Nanobody design against a zinc uptake regulator

The target is a Fur family zinc uptake regulator from Burkholderiales, and the binder is a 118-residue nanobody.

Target sequence: MRLSAKQQRVLEALRRAEAPLGAYALLDRLRNEDFKTPIQIYRILAQLIKHGLVHRLESINAYIPRSANASQAFTLFAICDNCGHVDELSDSNLGKRVSQCAQGRKFVLASTAVEIRGLCSACVSVANTQGNRAAGAH

Starting nanobody: QVQLVESGGGLVQAGGSLRLSCAASGSGDIIIRMGWYRQAPGKQRDFLAVISRFGYIEYADSVKGRFTISRDNAKNTAYLQMNSLKVEDTAVYYCAARDGPGHKLDYWGQGTQVTVSS

Computed backbone of the complex, before any changes:
């Protein structure tokens, strides 16, 4: 599959960022004659999602690149409530278990990505130092 | 581009209270972390408090118990309730925020003056 020049630039910006980016943050990083409005960014992101190269993280409305090898795998995204750090986790046994549960309920799976919420290791360290009781309130 | 506007500063007597507000605008992205810093004349900028969109809060030890940070996600606004103010709290108070994930707060307001008189 061939990507357009604009699609490639957005995908590369996501890969260089080492963290999920929103559409406005992407626009700021790509601001030049080719990218002037958030609408242009949203259209390209939709195309990249359709190609399986980008995933939208619903909990934080941000976008993360997907490797071509991970497009078929069950993926668990662990999102930090303090800083928004995202760990991409995969576990073949968990994927099988989810599929078994869905089949048992006659539910047809369309998506194989799940978001979970918590604290990343860096933020757990800060929480322990602060001695606070209110980690993860929503 | 995230823009931050502080308000609520002013002159207050020692022992009094003030509530600062910081409204964020200019971005359709979710702002995960918002925080407050202050800078007295001739001193470096000090961290005071930070709050995540999901309710996680951190305070500097120097203000823990006197200051309370909160936010209204629908208004994209963070607040700093400052109680039992001391003359040493006199400073310019800055709001800071991060557009998206990460710890480092990249956007800064212009600041609001708080002056505590004895």
């Amino acid at each position: 599959m061939r990507l357009s020049a604009k699609q490639q630039r957005v995908l590369e910006a996501l890969r260089r960022a080492e963290a999920p980016l929103g559409a406005y943050a992407l626009l700021d990083r790509l601001r030049n004659e080719d990218f002037k409005t958030p609408i242009q960014i949203y259209r390209i992101l939709a195309q990249l999602i359709k190609h399986g190269l980008v995933h939208r993280l619903e909990s934080i409305n941000a976008y993360i690149p997907r490797s071509a090898n991970a497009s078929q795998a069950f993926t668990l995204f662990a999102i930090c409530d303090n800083c928004g750090h995202v760990d991409e986790l995969s576990d073949s046994n968990l994927g099988k278990r989810v599929s078994q549960c869905a089949q048992g309920r006659k539910f047809v799976l369309a998506s194989t990505a799940v978001e979970i919420r918590g604290l990343c290791s860096a933020c757990v360290s800060v929480a322990n130092t602060q001695g606070n009781r209110a980690a993860g309130a929503h | 581009q995230v823009q931050l506007v502080e308000s609520g500063g002013g002159l207050v007597q020692a022992g009094g209270s003030l509530r600062l507000s910081c409204a964020a605008s200019g971005s359709g992205d979710i702002i995960i972390r918002m925080g407050w810093y202050r800078q007295a004349p001739g001193k470096q900028r000090d961290f005071l408090a930070v709050i995540s969109r999901f309710g996680y809060i951190e305070y500097a030890d120097s203000v823990k118990g006197r200051f309370t940070i909160s936010r209204d996600n629908a208004k994209n606004t963070a607040y700093l309730q400052m109680n039992s103010l001391k003359v040493e709290d006199t400073a310019v108070y800055y709001c800071a925020a991060r557009d998206g994930p990460g710890h480092k707060l990249d956007y800064w307001g212009q600041g609001t003056q708080v002056t505590v008189s004895s």

Both chains are numbered sequentially, without an antibody scheme. The target's site includes a helix beginning at Ala23, a patch around Ile60, the loop from Asp81 to Cys83, and a helix containing Cys123. All structures and outcomes here are computed, and none has been tested experimentally. Each trial makes replacements in the nanobody and is compared with the incumbent, the best design so far.

Trial 1. Is the S27A, Y59T variant expected to bind less or more avidly than the starting design? Prediction: Far less avidly. CDR1 Ser27 rests against target Tyr24, a contact alanine does not hold. In CDR2, Thr59 forms a backbone hydrogen bond to target Gln130, which tyrosine only grazes, but this apparently cannot compensate. Binder Arg33 also loses its packing against target Asn82.

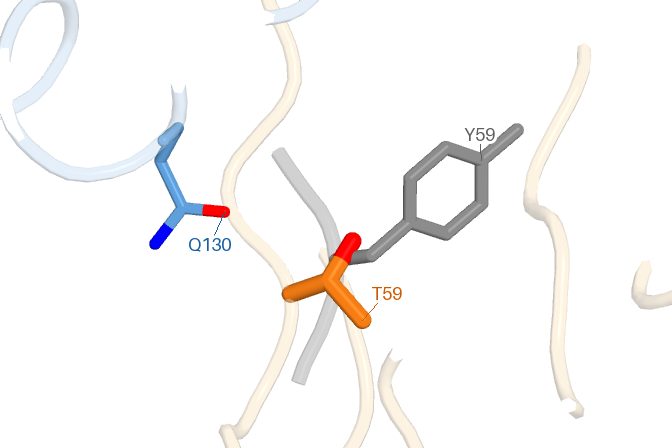
Y59T near Gln130, with the old side chain gray, the new one orange and target residues blue. These views use one predicted model apiece and draw its polar contacts as dashes; the discussion ignores those that don't recur across predictions.

Trial 2. Is the D29E, F54N, I57R variant going to bind worse? Prediction: Yes, far worse. The model cannot place it reliably. In the incumbent, CDR1 Asp29 hydrogen-bonds to the target backbone at Ala23, Tyr24 and Ala25, where a helix start suits a negative charge. Glutamate may be too long, while asparagine offers less surface than CDR2 Phe54, which covers target Ile60, Asp81 and Arg117.

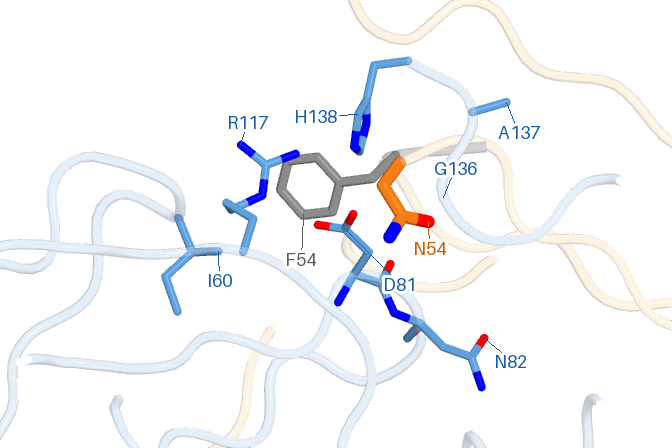
F54N overlaid on the earlier pose, near target Ile60, Asp81 and Arg117.

Trial 3. Evaluate I57R, G102D, Y107T: better binder, worse binder, or equivalent? Prediction: Much worse binder. Its position is uncertain. Binder Ile57 has no stable contact and Tyr107 only brushes target Asp28. That leaves CDR3 Gly102 as the chief suspect, since a side chain could disturb its backbone hydrogen bond with target Cys83.

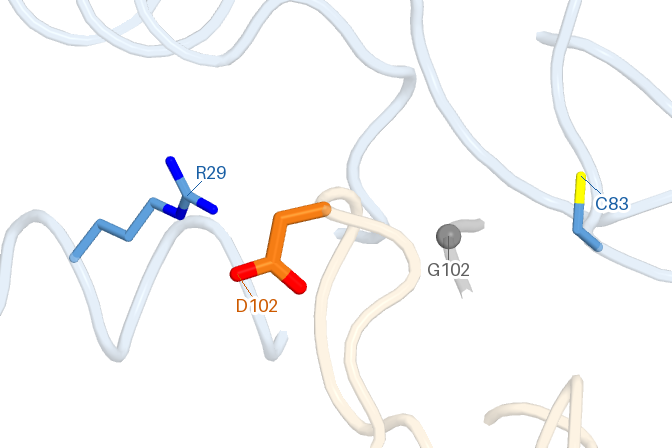
G102D overlaid on the earlier pose, near target Arg29 and Cys83.

Trial 4. How do I57A and E58Y change binding? Prediction: They erode it severely. No dependable complex emerges. In CDR2, Ile57 makes no lasting contact and Glu58 merely skims target Asn82, Val126 and Gln130, so the contacts do not explain the loss.

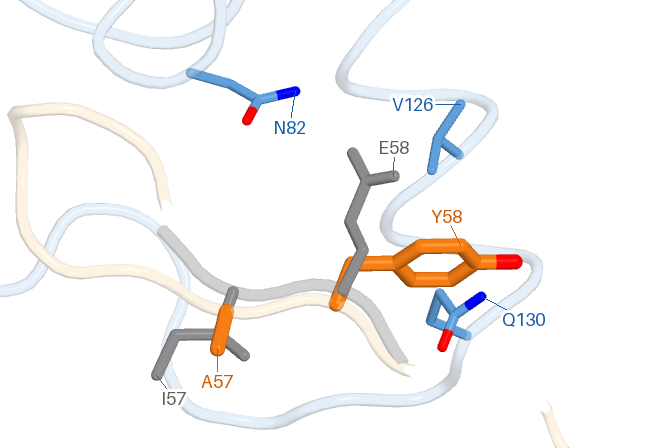
E58Y and I57A overlaid on the earlier pose, near target Asn82, Val126 and Gln130.

Trial 5. Do F54G, Y59K and P101E weaken binding? Prediction: Yes, greatly. The binding mode becomes unclear. Glycine removes the ring covering target Ile60, and glutamate puts a charge where CDR3 Pro101 lies against target Pro20 and Gly84. Either could matter more than the peripheral Lys59.

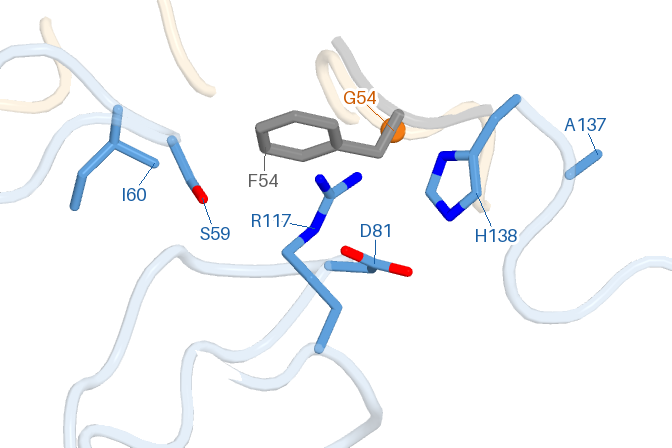
F54G overlaid on the earlier pose, near target Ile60, Asp81 and Arg117.

Trial 6. Should the D29N, R33K, S52A variant bind less or more avidly? Prediction: Far less avidly. It finds no convincing fit. These modest replacements all alter hydrogen-bonding groups. Asn29 lacks the charge facing the target's helix start, Lys33 lacks the guanidinium of the arginine bonded to target Asn82, and Ala52 lacks the hydroxyl for the target's Asp81 backbone.

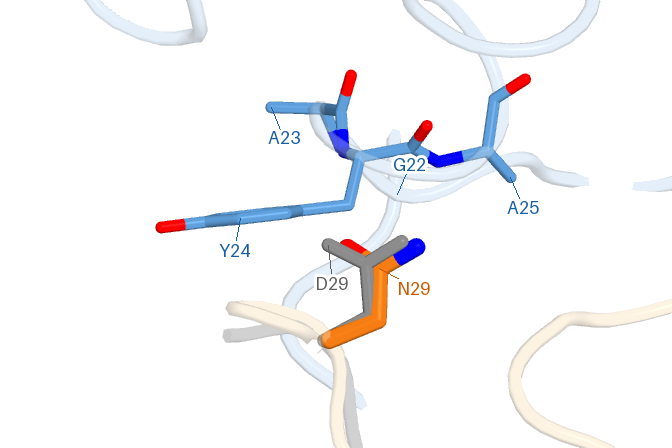
D29N overlaid on the earlier pose, near target Gly22 through Ala25.

Trial 7. Will the S27L, F54Q, Y59S variant bind worse? Prediction: Yes, worse. Leu27 lets go of target Tyr24, and Ser59 no longer reaches target Gln130. Gln54 keeps target Asp81 but loses Ile60 and Arg117, suggesting that a broad ring spans this patch better. Binder Tyr56 picks up target Asp81.

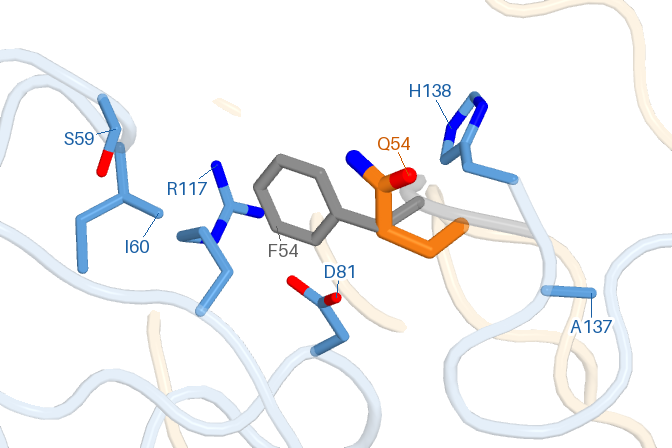
F54Q near target Ile60, Asp81 and Arg117.

Trial 8. Evaluate G26Y with I32T: better, worse, or equivalent? Prediction: Much worse. Its placement is doubtful. CDR1 Ile32 sits against target Ile60 and Cys83, a nonpolar patch that probably suits the smaller, polar threonine poorly. Tyrosine also adds bulk where Gly26 only grazes target Tyr24.

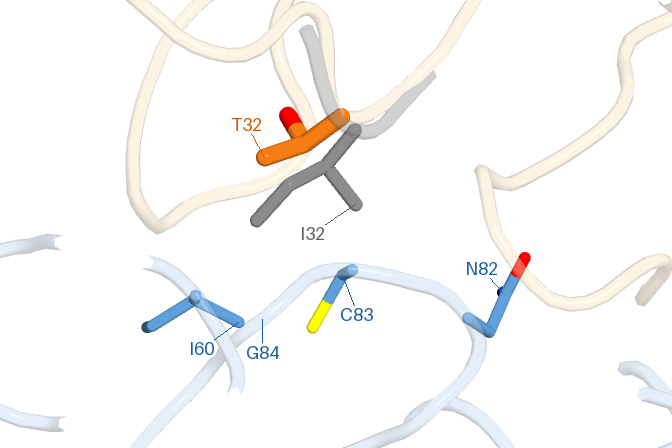
I32T overlaid on the earlier pose, near target Ile60 and Cys83.

Trial 9. What do R33Q, Y56H and Y107W do to binding? Prediction: They erode it sharply. The complex is poorly defined. Glutamine may fall short of Arg33's hydrogen bonds to target Asn82, and histidine offers less nonpolar surface than CDR2 Tyr56 presents to target Asn82 and Leu119. Tyr107 has little contact to lose.

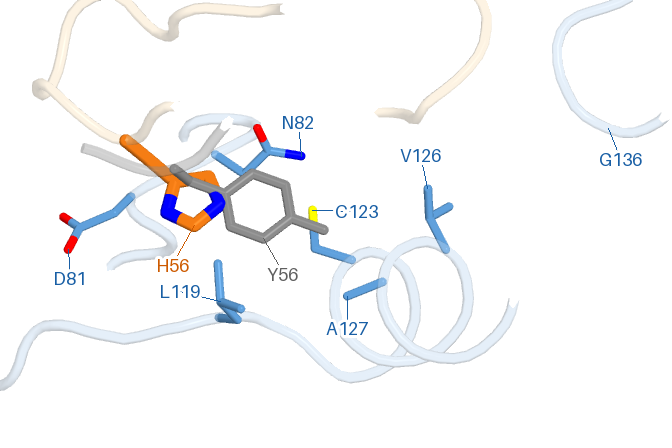
Y56H near target Asn82 and Leu119.

Trial 10. Do Y56F, E58Q and H103R weaken binding? Prediction: No, they strengthen it. Phe56 still meets target Asn82 and Leu119, so the hydroxyl seems dispensable. Gln58 sheds a charge and just brushes target Val126, while CDR3 Arg103 lies against target Cys83 and Cys123 as histidine does. Such similar contacts do not reveal which replacement helps. All three enter the new incumbent.

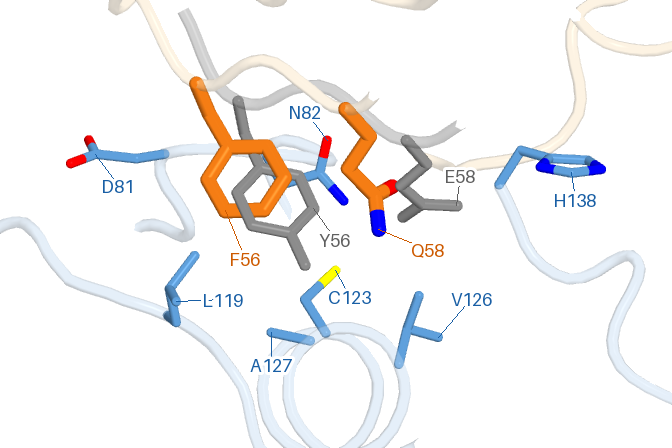
Y56F and E58Q near target Asn82, Leu119 and Val126.

Trial 11. Should the F54Y, G102T, R103P variant bind less or more avidly? Prediction: Far less avidly. No trustworthy arrangement appears. Threonine and proline restrict the CDR3 backbone where it bonds to target Cys83, and proline cannot match arginine's reach toward target Cys123. The added hydroxyl near target Ile60 cannot be judged separately.

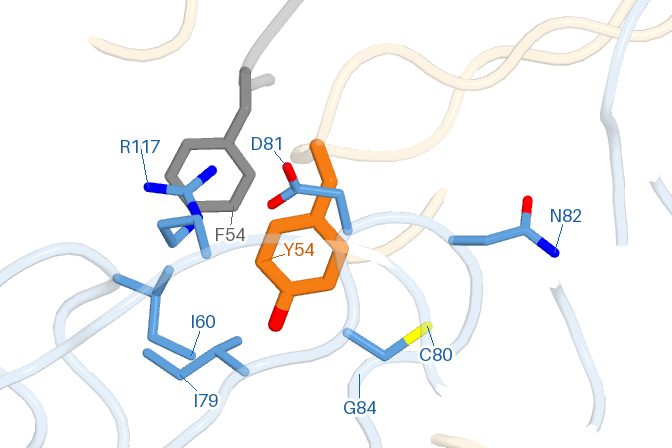
F54Y near target Ile60, Asp81 and Arg117.

Trial 12. Is the I30E, P101F, G102L variant going to bind worse? Prediction: Yes, much worse. The model leaves its location unresolved. Glutamate brings a charge where CDR1 Ile30 contacts target Ile60 and Asn61. Two bulky residues may also crowd the CDR3 turn beside target Cys83 and Gly84.

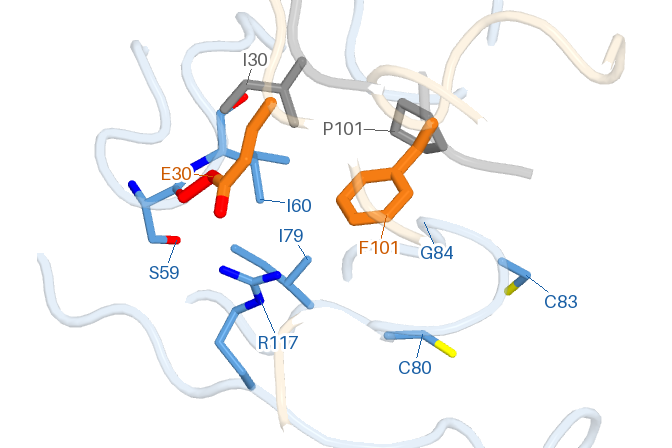
P101F and I30E near target Ile60, Cys83 and Gly84.

Trial 13. Evaluate G28L with G102F: better, worse, or equivalent? Prediction: Far worse. It docks without certainty. CDR1 Gly28 makes only glancing contact with target Tyr24, so the likelier problem is a large ring where Gly102 bonds to target Cys83.

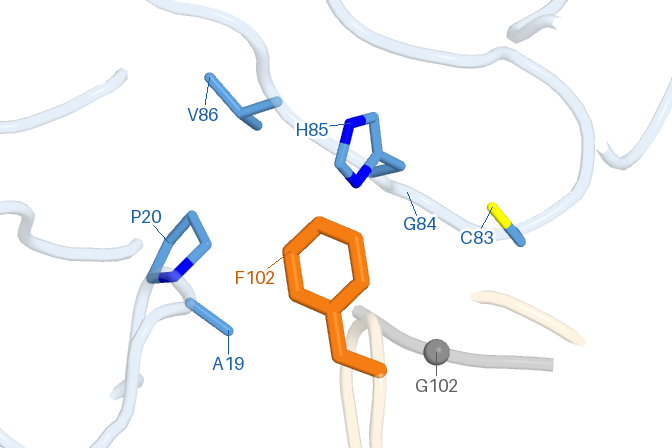
G102F near target Pro20, Cys83 and Gly84.

Trial 14. How do F56L and P101Q change binding? Prediction: They erode it heavily. No clear binding mode remains. Leucine lacks the flat face that Phe56 offers target Asn82 and Leu119, and glutamine may loosen the turn that Pro101 holds against target Ala19, Pro20 and Gly84.

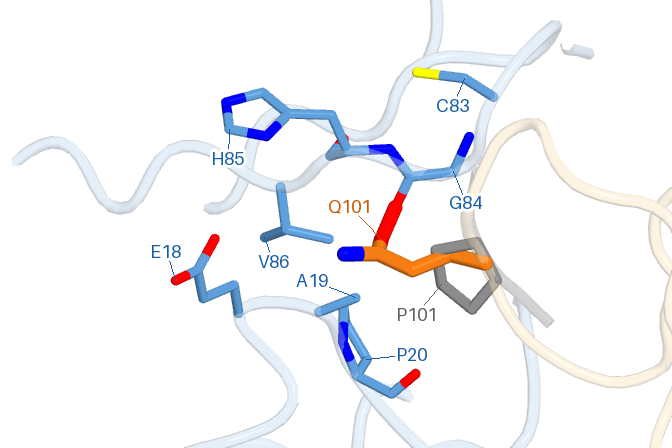
P101Q near target Ala19, Pro20 and Gly84.

Trial 15. Do S27M and R33Y weaken binding? Prediction: Yes, drastically. The fit becomes unreliable. Ser27 only skims target Tyr24 in this incumbent, whereas Arg33 hydrogen-bonds to target Asn82 and leans on Cys83. A rigid tyrosine probably cannot reproduce that arrangement.

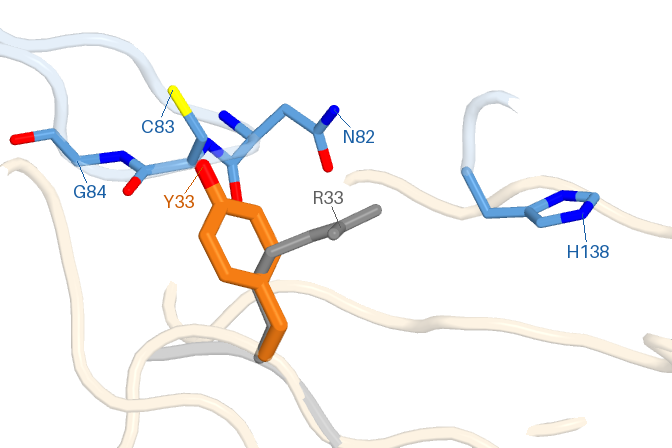
R33Y overlaid on the earlier pose, near target Asn82 and Cys83.

Trial 16. Should the G28I, D29G variant bind less or more avidly? Prediction: Far less avidly. Ile28 grazes target Tyr24 as glycine does, but Gly29 loses aspartate's hydrogen bonds to the helix start. The nanobody shifts, with Ile32 leaving target Ile60 and Arg103 leaving target Cys83. Asp29 therefore appears to anchor the wider interface.

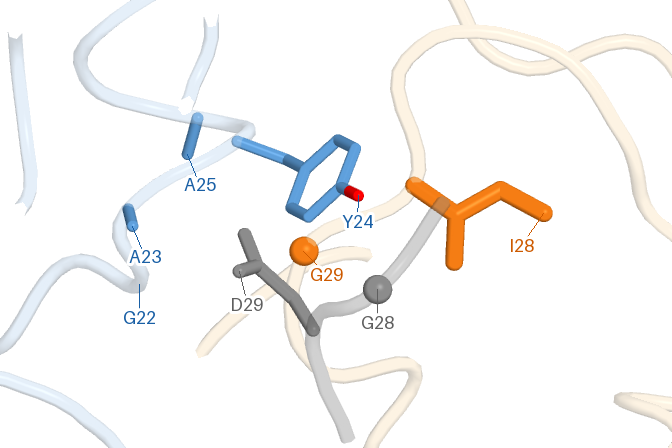
D29G and G28I near target Gly22 through Ala25.

Trial 17. Will the G28I, Y59F variant bind worse? Prediction: No, better. Ile28 again only brushes target Tyr24, and Phe59 lightly touches target Gln130, with which tyrosine has no stable contact in the incumbent. Binder Asp29 gains a backbone hydrogen bond to target Asn61, perhaps through a subtle reshaping of CDR1. Neither replacement earns the credit alone, but the result points to D29G as the trouble in trial 16. Both are carried forward.

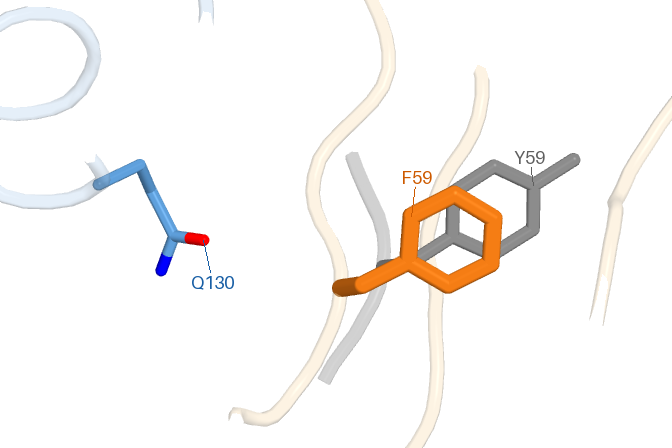
Y59F near target Gln130.

Trial 18. Evaluate S27G, F56Y, G102N: better, worse, or equivalent? Prediction: Far worse. Gly27 loosens the contact with target Tyr24, and Tyr56 trades target Ala127 for Asp81. Asn102 loses the backbone bond to target Cys83 and only grazes target Ala19 and Arg29. Binder Pro101 gains target Ile60 while Arg103 loses target Cys123, suggesting a displaced CDR3.

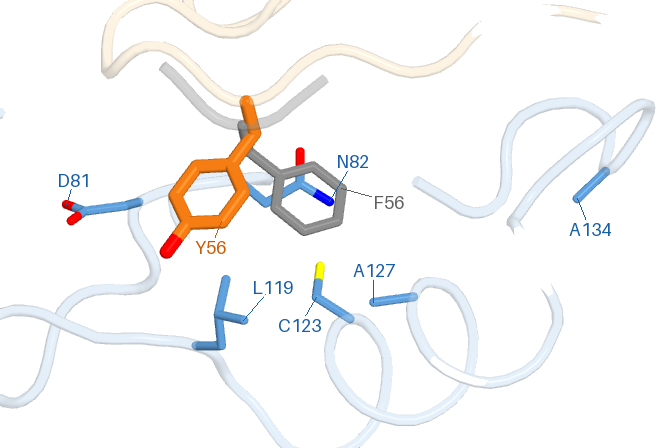
F56Y near target Asp81, Asn82, Leu119 and Ala127.

The best design comes from trial 17 and carries G28I, Y56F, E58Q, Y59F and H103R. It is predicted to bind far better than the start, with a confidently modelled interface.

Final nanobody: QVQLVESGGGLVQAGGSLRLSCAASGSIDIIIRMGWYRQAPGKQRDFLAVISRFGFIQFADSVKGRFTISRDNAKNTAYLQMNSLKVEDTAVYYCAARDGPGRKLDYWGQGTQVTVSS

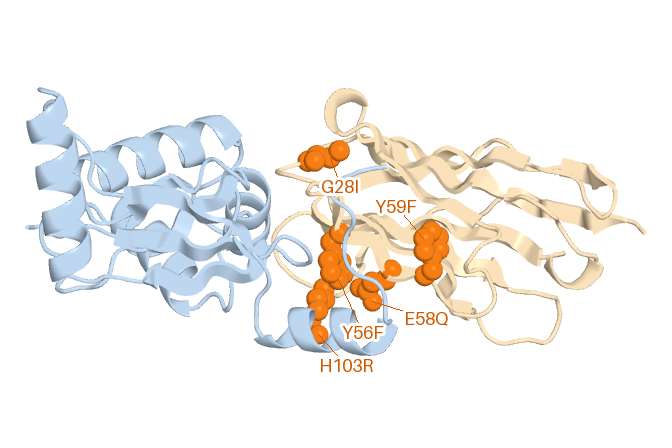
The final complex, with the target pale blue, the nanobody pale orange and the changed side chains as orange spheres.

What does this target want? The predictions favor a short, acidic Asp29 at the target's Ala23 helix start, with a small Ser27 beside target Tyr24. They favor nonpolar Ile30, Ile32 and Phe54 around target Ile60, and Phe56 against target Leu119. Binder Arg33 and Ser52 supply hydrogen bonds to target Asn82 and Asp81, while a compact Pro101–Gly102 turn meets target Cys83 and Gly84.

The predicted gains come from combinations that preserve these contacts, adding Ile28, Gln58 and Phe59 at the margins, Phe56 in place of tyrosine, and Arg103 against the target cysteines. The predictions disfavor replacing Asp29 or Arg33, shrinking the ring at 54, making the isoleucines at 30 and 32 polar, or giving position 102 a side chain. Because every trial combines replacements, each single-position preference remains an inference.